Target, a Staphylococcus transaldolase: MRLNVTAVYTIEQVKEITEAVTEGVPTYVSVFAGRIADTGVDPLPLMKEAVKVTHSKDGVKLLWASCRELFNVIQADEIGADIITCPADVVKKVNTNLGRDINELSVDTVKGFAKDIQSSGLSIL

Starting nanobody: DVQLVESGGGLVQPGGSLRLSCAASESISSSGTVAWYRQGPGEQRELVAVIFPRRIILYADSVKGRFTISRDNAKNMVYLLMSNLRPEDTAVYYCNRAPFGPWGQGTQVTVSS

This is the structural model for those sequences.
């Protein structure tokens, strides 16, 4: 049996849940990092500590929830989170944009604006 | 430039297994991301799985539970273990660090009776 304790927002909650879970019982502690970020608070310090706390008990793992952007996948990986839940639009960005050169992206953006201006038609034609 | 070379493809029966290998010409531990893609007959190339530098892994829905991506940093290798193969898994498989070229030759997987 695997437990998934969700809607976690605070390190105090992470500590309480981790303490309460029997060692060796497979458990994910799901922290709503994106919703924390939506309040203007940097979730990264909390998420780093959450990794440390959950990994102090055998079988307890950290899930990064409410992924908002591809960069959150990089952040979750770097801090040692075990799993991230990505919505379909983020997964699509992994498939289309992962590792894309920022300078190339800049040039393509300008080309897209130029094309949009031309297709609007009036001043060009 | 790190070159990636795919190998391990072949002909298997439905329900069979294969392990594909992605060999890197030099260490990939720093940026570390490697992905497997596949292209079936008449299809566009699609993402199969991605392994990030530490432990995060993403799978396409079509292969979740059947395929496992893994890494051996000491050997500069990334693997794709494909289990319970189906005819629709027939494709040329490529490994790459990004969804952009250049692409290698790939390795053909054919699932057929």
């Amino acid at each position: 049996m695997r437990l998934n304790v969700t809607a976690v927002y605070t390190i105090e909650q992470v500590k309480e849940i981790t303490e309460a879970v029997t060692e060796g019982v497979p458990t994910y502690v799901s922290v709503f990092a994106g919703r924390i970020a939506d309040t203007g608070v940097d979730p990264l310090p909390l998420m780093k500590e959450a990794v440390k706390v959950t990994h102090s008990k055998d079988g307890v793992k950290l899930l990064w929830a409410s992924c908002r952007e591809l960069f959150n996948v990089i952040q979750a990986d770097e801090i040692g989170a075990d799993i991230i839940t990505c919505p379909a639009d983020v997964v699509k960005k992994v498939n289309t944009n992962l590792g894309r050169d920022i300078n190339e992206l800049s040039v393509d953006t300008v080309k897209g604006f130029a094309k949009d201006i031309q297709s609007s038609g009036l001043s060009i034609l | 430039d790190v070159q990636l070379v795919e190998s391990g493809g072949g002909l298997v029966q439905p329900g069979g297994s294969l392990r594909l290998s992605c060999a890197a010409s030099e260490s990939i531990s720093s940026s570390g991301t490697v992905a497997w893609y596949r292209q079936g007959p008449g299809e566009q190339r699609e993402l199969v799985a991605v392994i990030f530098p530490r432990r995060i892994i993403l799978y396409a829905d079509s292969v979740k539970g059947r395929f496992t991506i893994s890494r051996d940093n000491a050997k500069n290798m990334v693997y794709l273990l494909m289990s319970n193969l189906r005819p629709e898994d027939t494709a040329v498989y490529y490994c790459n660090r990004a969804p952009f070229g250049p692409w290698g030759q790939g390795t053909q997987v054919t699932v057929s009776s």

The site comprised a target helix bearing V73 and D77, a strand at I83 and I84, and a stretch from V94 to R100. The nanobody's CDR2 lay mainly against the helix and strand, and its CDR3 against the far stretch. Numbering is sequential along each chain, and all mutations are in the binder.

The structures and binding effects described here were computed, and none is an experimental finding. Each design was compared with its parent, the best sequence up to that point.

## Design 1

With R55A/F100W, predicted binding suffered badly. Binder R55 had formed a salt bridge with target D82, and F100 had rested against target N97 and R100. Alanine cannot pair charges and tryptophan needs more room, but without a reliable model of the complex, neither could be singled out.

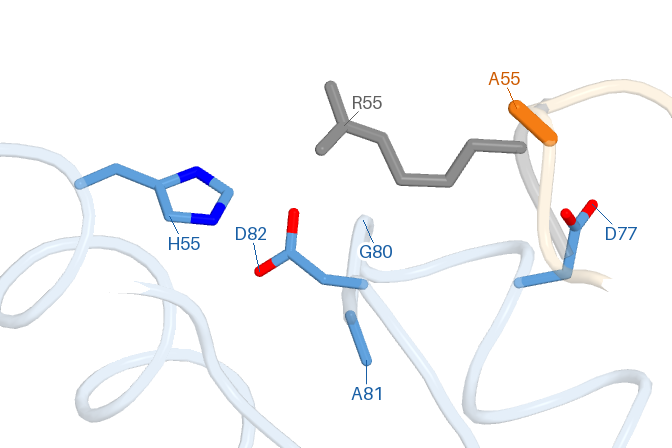
R55A near target D77 and D82, with the old side chain gray, the new one orange and target residues blue. Here and below, any dashes link polar atoms that lie close in one sampled model; the text goes by what most predictions agree on, which may be fewer bonds.

## Design 2

F52Y/P53I was expected to make binding much weaker. Binder F52 had nestled against target V73, I74, D77 and L98, while P53 only grazed D77. No dependable pose emerged. Tyrosine's hydroxyl may have suited this largely nonpolar patch poorly, or losing proline may have loosened the loop.

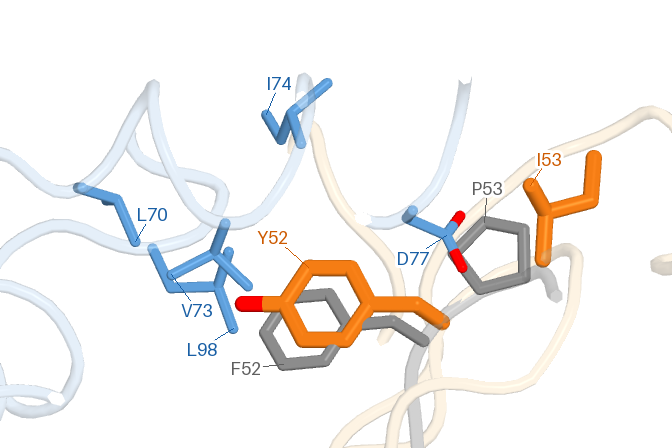
F52Y/P53I beside target V73, I74, D77 and L98.

## Design 3

In the R54K/I57T/A98I/P99R variant, predicted recognition improved. Binder I98 settled against target L98, which alanine had hardly reached, a plausible hydrophobic gain. K54 preserved arginine's contacts with target D77 and E78, while T57 and R99 found no steady partner. All four mutations were carried forward, their individual effects unresolved.

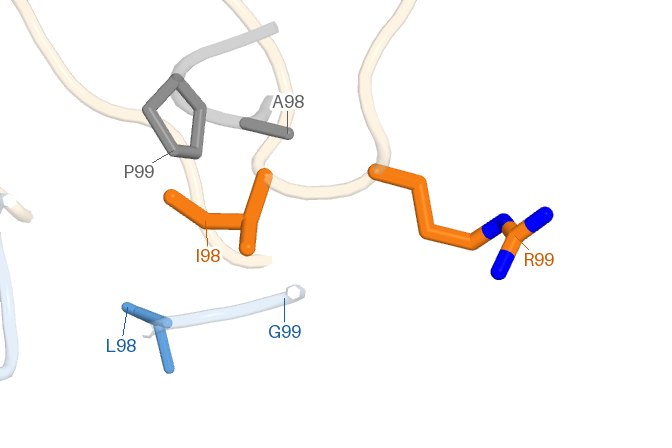
P99R and A98I near target L98 and G99, with the old binder laid onto the new pose.

## Design 4

With F52Y/R55Y, modelled binding fell sharply, and the binder could not be placed reliably. The mutations altered the ring beside target V73 and removed the charge facing target D82. F52Y had also featured in design 2, which cast suspicion on its hydroxyl without isolating it.

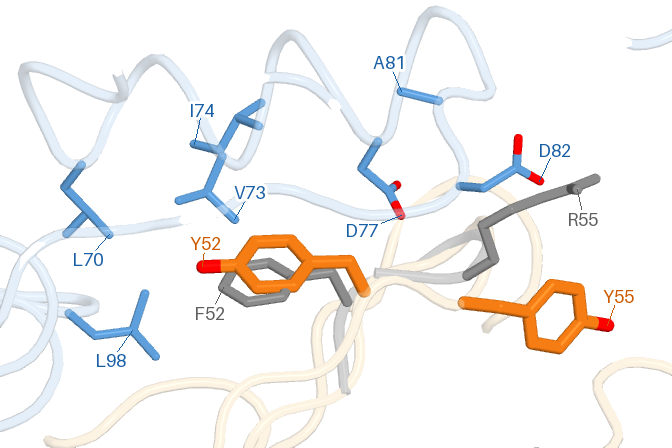
F52Y/R55Y with target V73, I74, D77 and D82.

## Design 5

R55G/F100G was expected to leave binding about the same, and the parent stayed. Binder G55 lost the salt bridge to target D82 but kept its backbone hydrogen bond to D77, and F100 had by then only brushed the target. Neither side chain appeared essential, although new contacts, including binder Y37 with target N95, may have compensated.

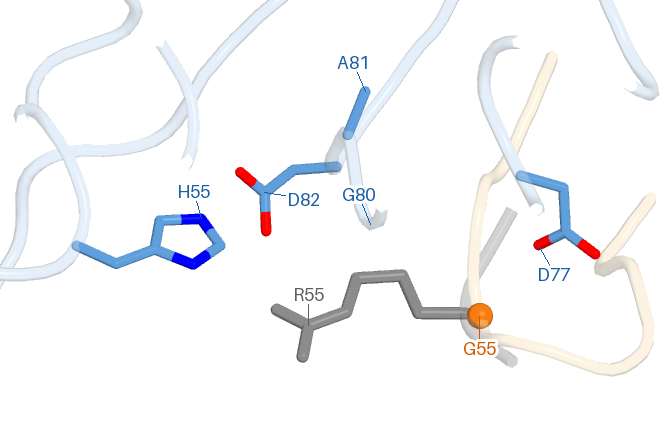
R55G near target D77, A81 and D82.

## Design 6

In the Y59K/I98R variant, predicted recognition roughly equalled the parent's, so neither mutation was kept. Binder position 59 remained at the fringe of target V91. R98 traded the hydrophobic contact with target L98 for one with G99, a loss perhaps offset by new hydrogen bonds from binder L47 and R99 to target N95.

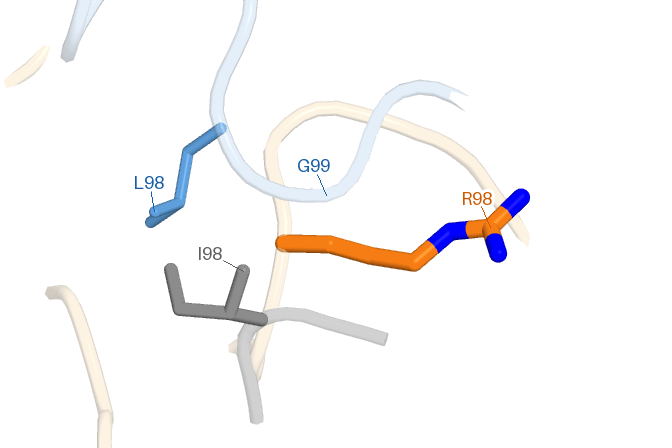
I98R beside target L98 and G99.

## Design 7

With V50L/K54N/R55K/L58I, predicted binding suffered greatly. In the parent, binder K54 and R55 had faced the acidic target residues D77, E78 and D82, L58 had touched V73 and V94, and V50 had skimmed V94. The variant gave no trustworthy complex, so its contacts could not explain the loss.

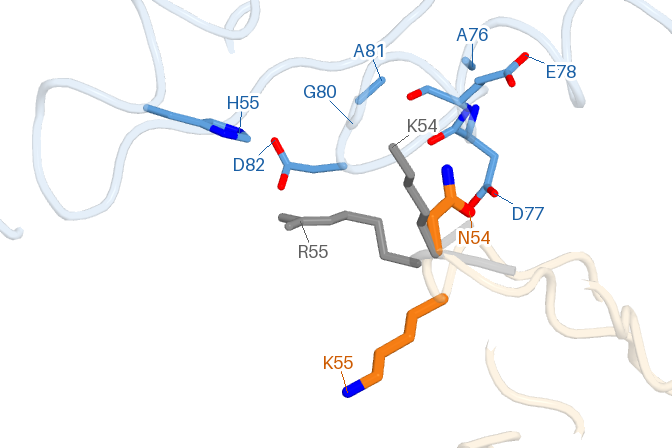
K54N and R55K near target D77, E78 and D82, with the variant laid onto the parent's pose.

## Design 8

R55W/L58I was expected to weaken binding greatly, and again the pose was uncertain. Since design 5 had tolerated losing the salt bridge, tryptophan's bulk or L58I seemed a likelier cause. Isoleucine branches closer to the backbone than leucine and may have fitted poorly against target V73 and V94.

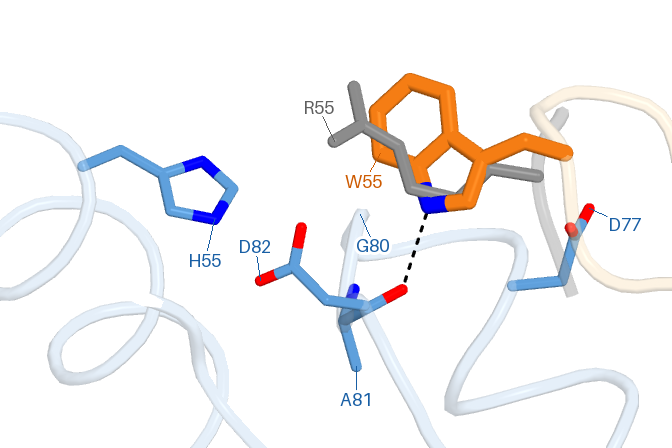
R55W near target D77, A81 and D82.

## Design 9

In the I56L/G101E variant, predicted recognition improved. Binder L56 retained isoleucine's contacts with target D77, I83 and I84 and also reached V73, A76 and A81, suggesting a better fit between helix and strand. E101 had no steady target contact, though an indirect effect remained possible. Binder Y37 gained a hydrogen bond to target N95, and this design became the parent.

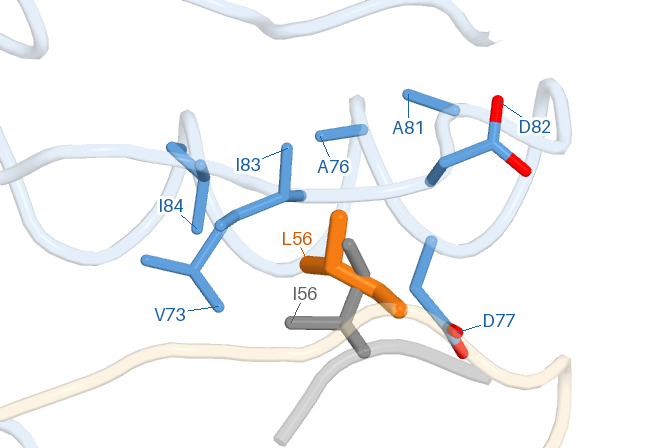
I56L among target V73, A76, D77, A81, I83 and I84.

## Design 10

With L56D/R99Q, computed binding dropped steeply, leaving no credible pose. Aspartate put a negative charge into a largely hydrophobic niche flanked by target D77 and D82, a likely mismatch. Glutamine also replaced binder R99, which in this parent hydrogen-bonded to the target T96 backbone.

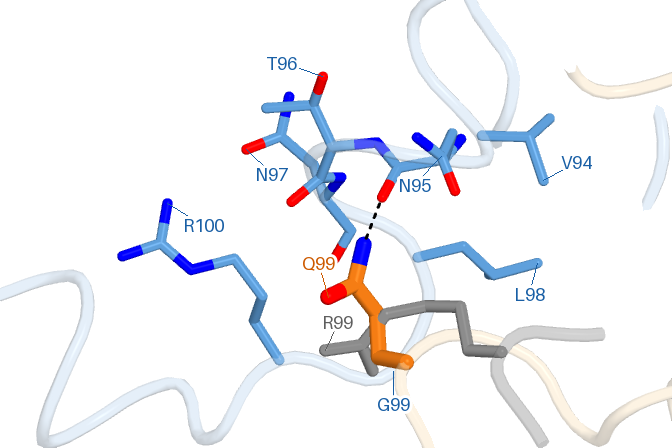
R99Q near target T96, N97 and R100.

## Design 11

L56K/Y59I was expected to make binding far weaker. Binder K56 lay by target G80, A81 and D82, abandoning leucine's contacts with V73, I83 and I84, probably because burying a charge is costly. The backbone bonds from binder 54 and 56 to target D77 vanished, and new ones from I59 to target I84 and C86 apparently could not compensate.

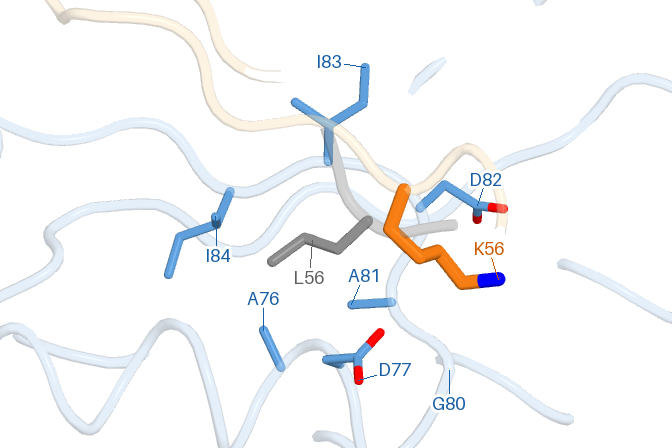
L56K near target G80, A81, D82 and I84.

## Design 12

In the K54G/I98R variant, predicted recognition was poorer. Binder G54 kept the backbone bond to target D77 but lost lysine's salt bridge with E78. R98 left target V94, N95 and L98 for G99, and binder Y37 lost N95. Design 6 had tolerated I98R, so glycine or the different parent may have accounted for the drop.

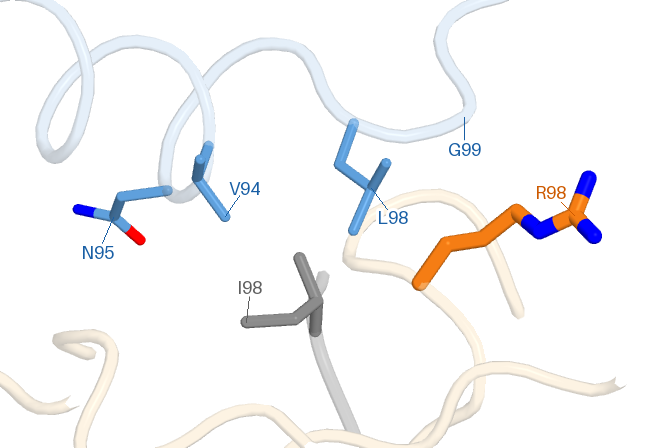
I98R near target V94, N95, L98 and G99.

## Design 13

With F52L/T57A, predicted binding improved, giving a new parent. Binder L52 touched target V73 and D77 as phenylalanine had, so the ring seemed dispensable. A57 lost threonine's side-chain hydrogen bond but kept the backbone pairing with target D82 and I84. Smaller side chains may have let the loop sit closer, as binder L56 now also reached D82, but the contacts explained little of the gain.

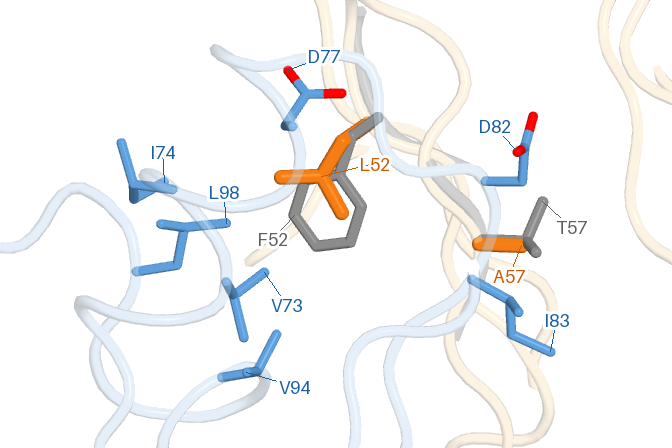
T57A and F52L near target V73, D77, D82 and I83.

## Design 14

L56Y/A57I/Y59W/R99Y was expected to weaken binding severely. It enlarged three binder residues lying along target D82 to I84 and replaced the arginine bonded to target T96. Crowding at the strand was plausible, but no convincing complex was available to show it.

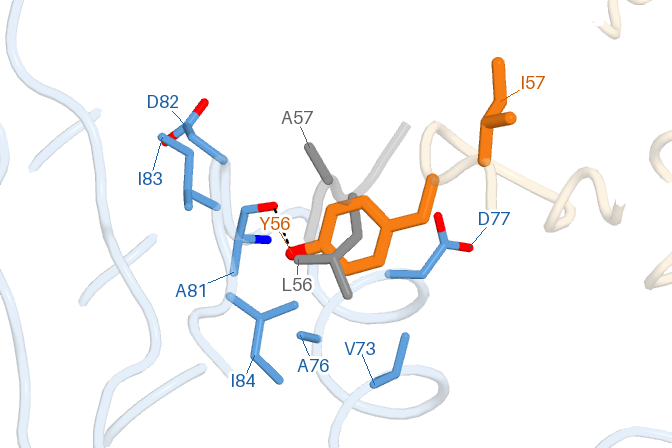
L56Y and A57I near target V73, D82, I83 and I84.

## Design 15

In the T33S/L56F/A57L/I98L variant, predicted recognition was far poorer. The pose shifted: binder F56 lost target V73 and A81, and L57 no longer paired with the target backbone. Binder S33 and L98 also largely lost touch with target L98. Extra bulk at 56 and 57 may have displaced the loop.

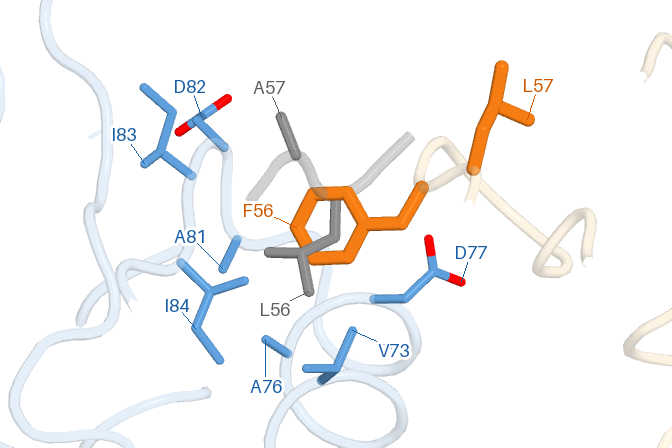
L56F and A57L beside target A76, D77, D82 and I84.

## Design 16

With V50F/K54R, modelled binding suffered. Binder F50 made fuller contact with target V94 than valine had and also reached N95, while R54 lacked lysine's salt bridge to target E78. Design 12 had also lost that bridge, suggesting that it mattered, though neither design isolated it.

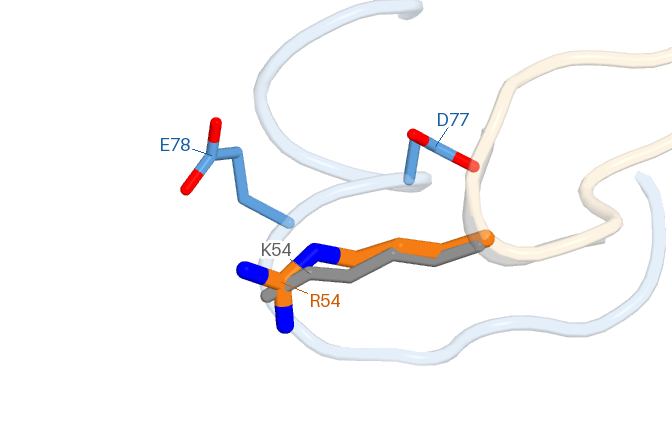
K54R beside target D77 and E78.

## Design 17

T33V/L52F/L56G/E101G was expected to make binding much weaker. Binder V33 and F52 kept their predecessors' contacts, and position 101 still had none. G56 retained the backbone bond to target D77 but vacated the niche between helix and strand, the likeliest source of the loss.

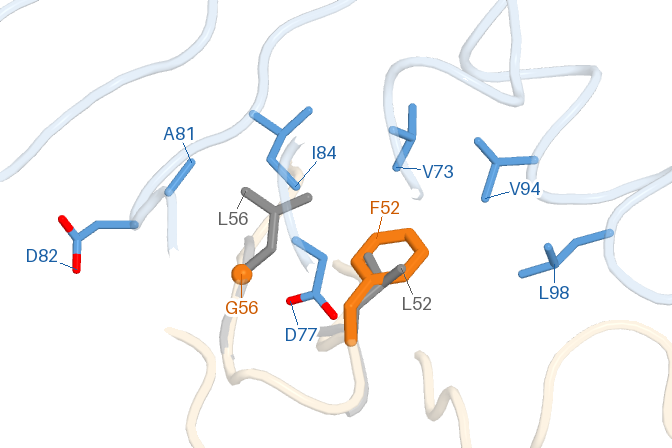
L56G and L52F near target V73, D77, A81 and I84.

## What the predictions favor

Design 13 was the best overall, predicted to bind far better than the start through a confidently modelled interface. It carried F52L/R54K/I56L/I57A/A98I/P99R/G101E.

Final sequence: DVQLVESGGGLVQPGGSLRLSCAASESISSSGTVAWYRQGPGEQRELVAVILPKRLALYADSVKGRFTISRDNAKNMVYLLMSNLRPEDTAVYYCNRIRFEPWGQGTQVTVSS

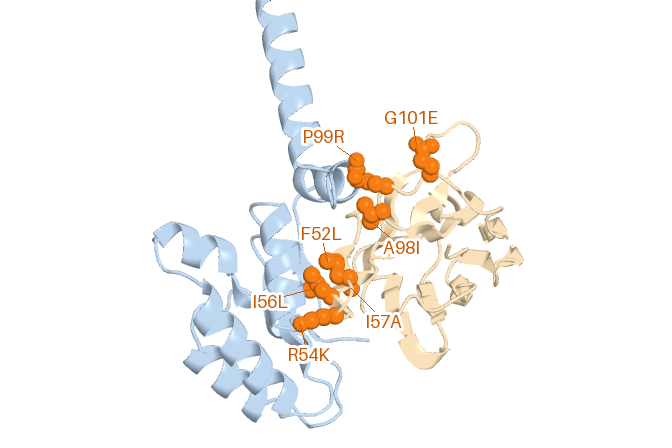
The final complex, with the target pale blue, the binder pale orange and side chains that differ from the start as orange spheres.

The predictions favor a CDR2 that fits closely between the target's helix and strand. At binder 56 they favor leucine, filling the niche lined by target V73, A76, A81, I83 and I84. Around it they favor a nonpolar leucine at 52, a lysine at 54 paired with target E78, and a small residue at 57. Backbone hydrogen bonds from binder 54 and 56 to target D77, and from 57 to D82 and I84, complete this anchor, with binder L58 and Y59 covering the strand.

Across the site, the favored arrangement has binder I98 and T33 against target L98, with Y37 hydrogen-bonded to target N95 and R99 to the T96 backbone. The side chains at binder 55 and 100 appeared less important.

The predictions argue against a charge, an aromatic ring or glycine at binder 56, bulk at 57, tyrosine at 52 and isoleucine at 58. Each was tested only alongside other mutations, so these cautions remain inferences.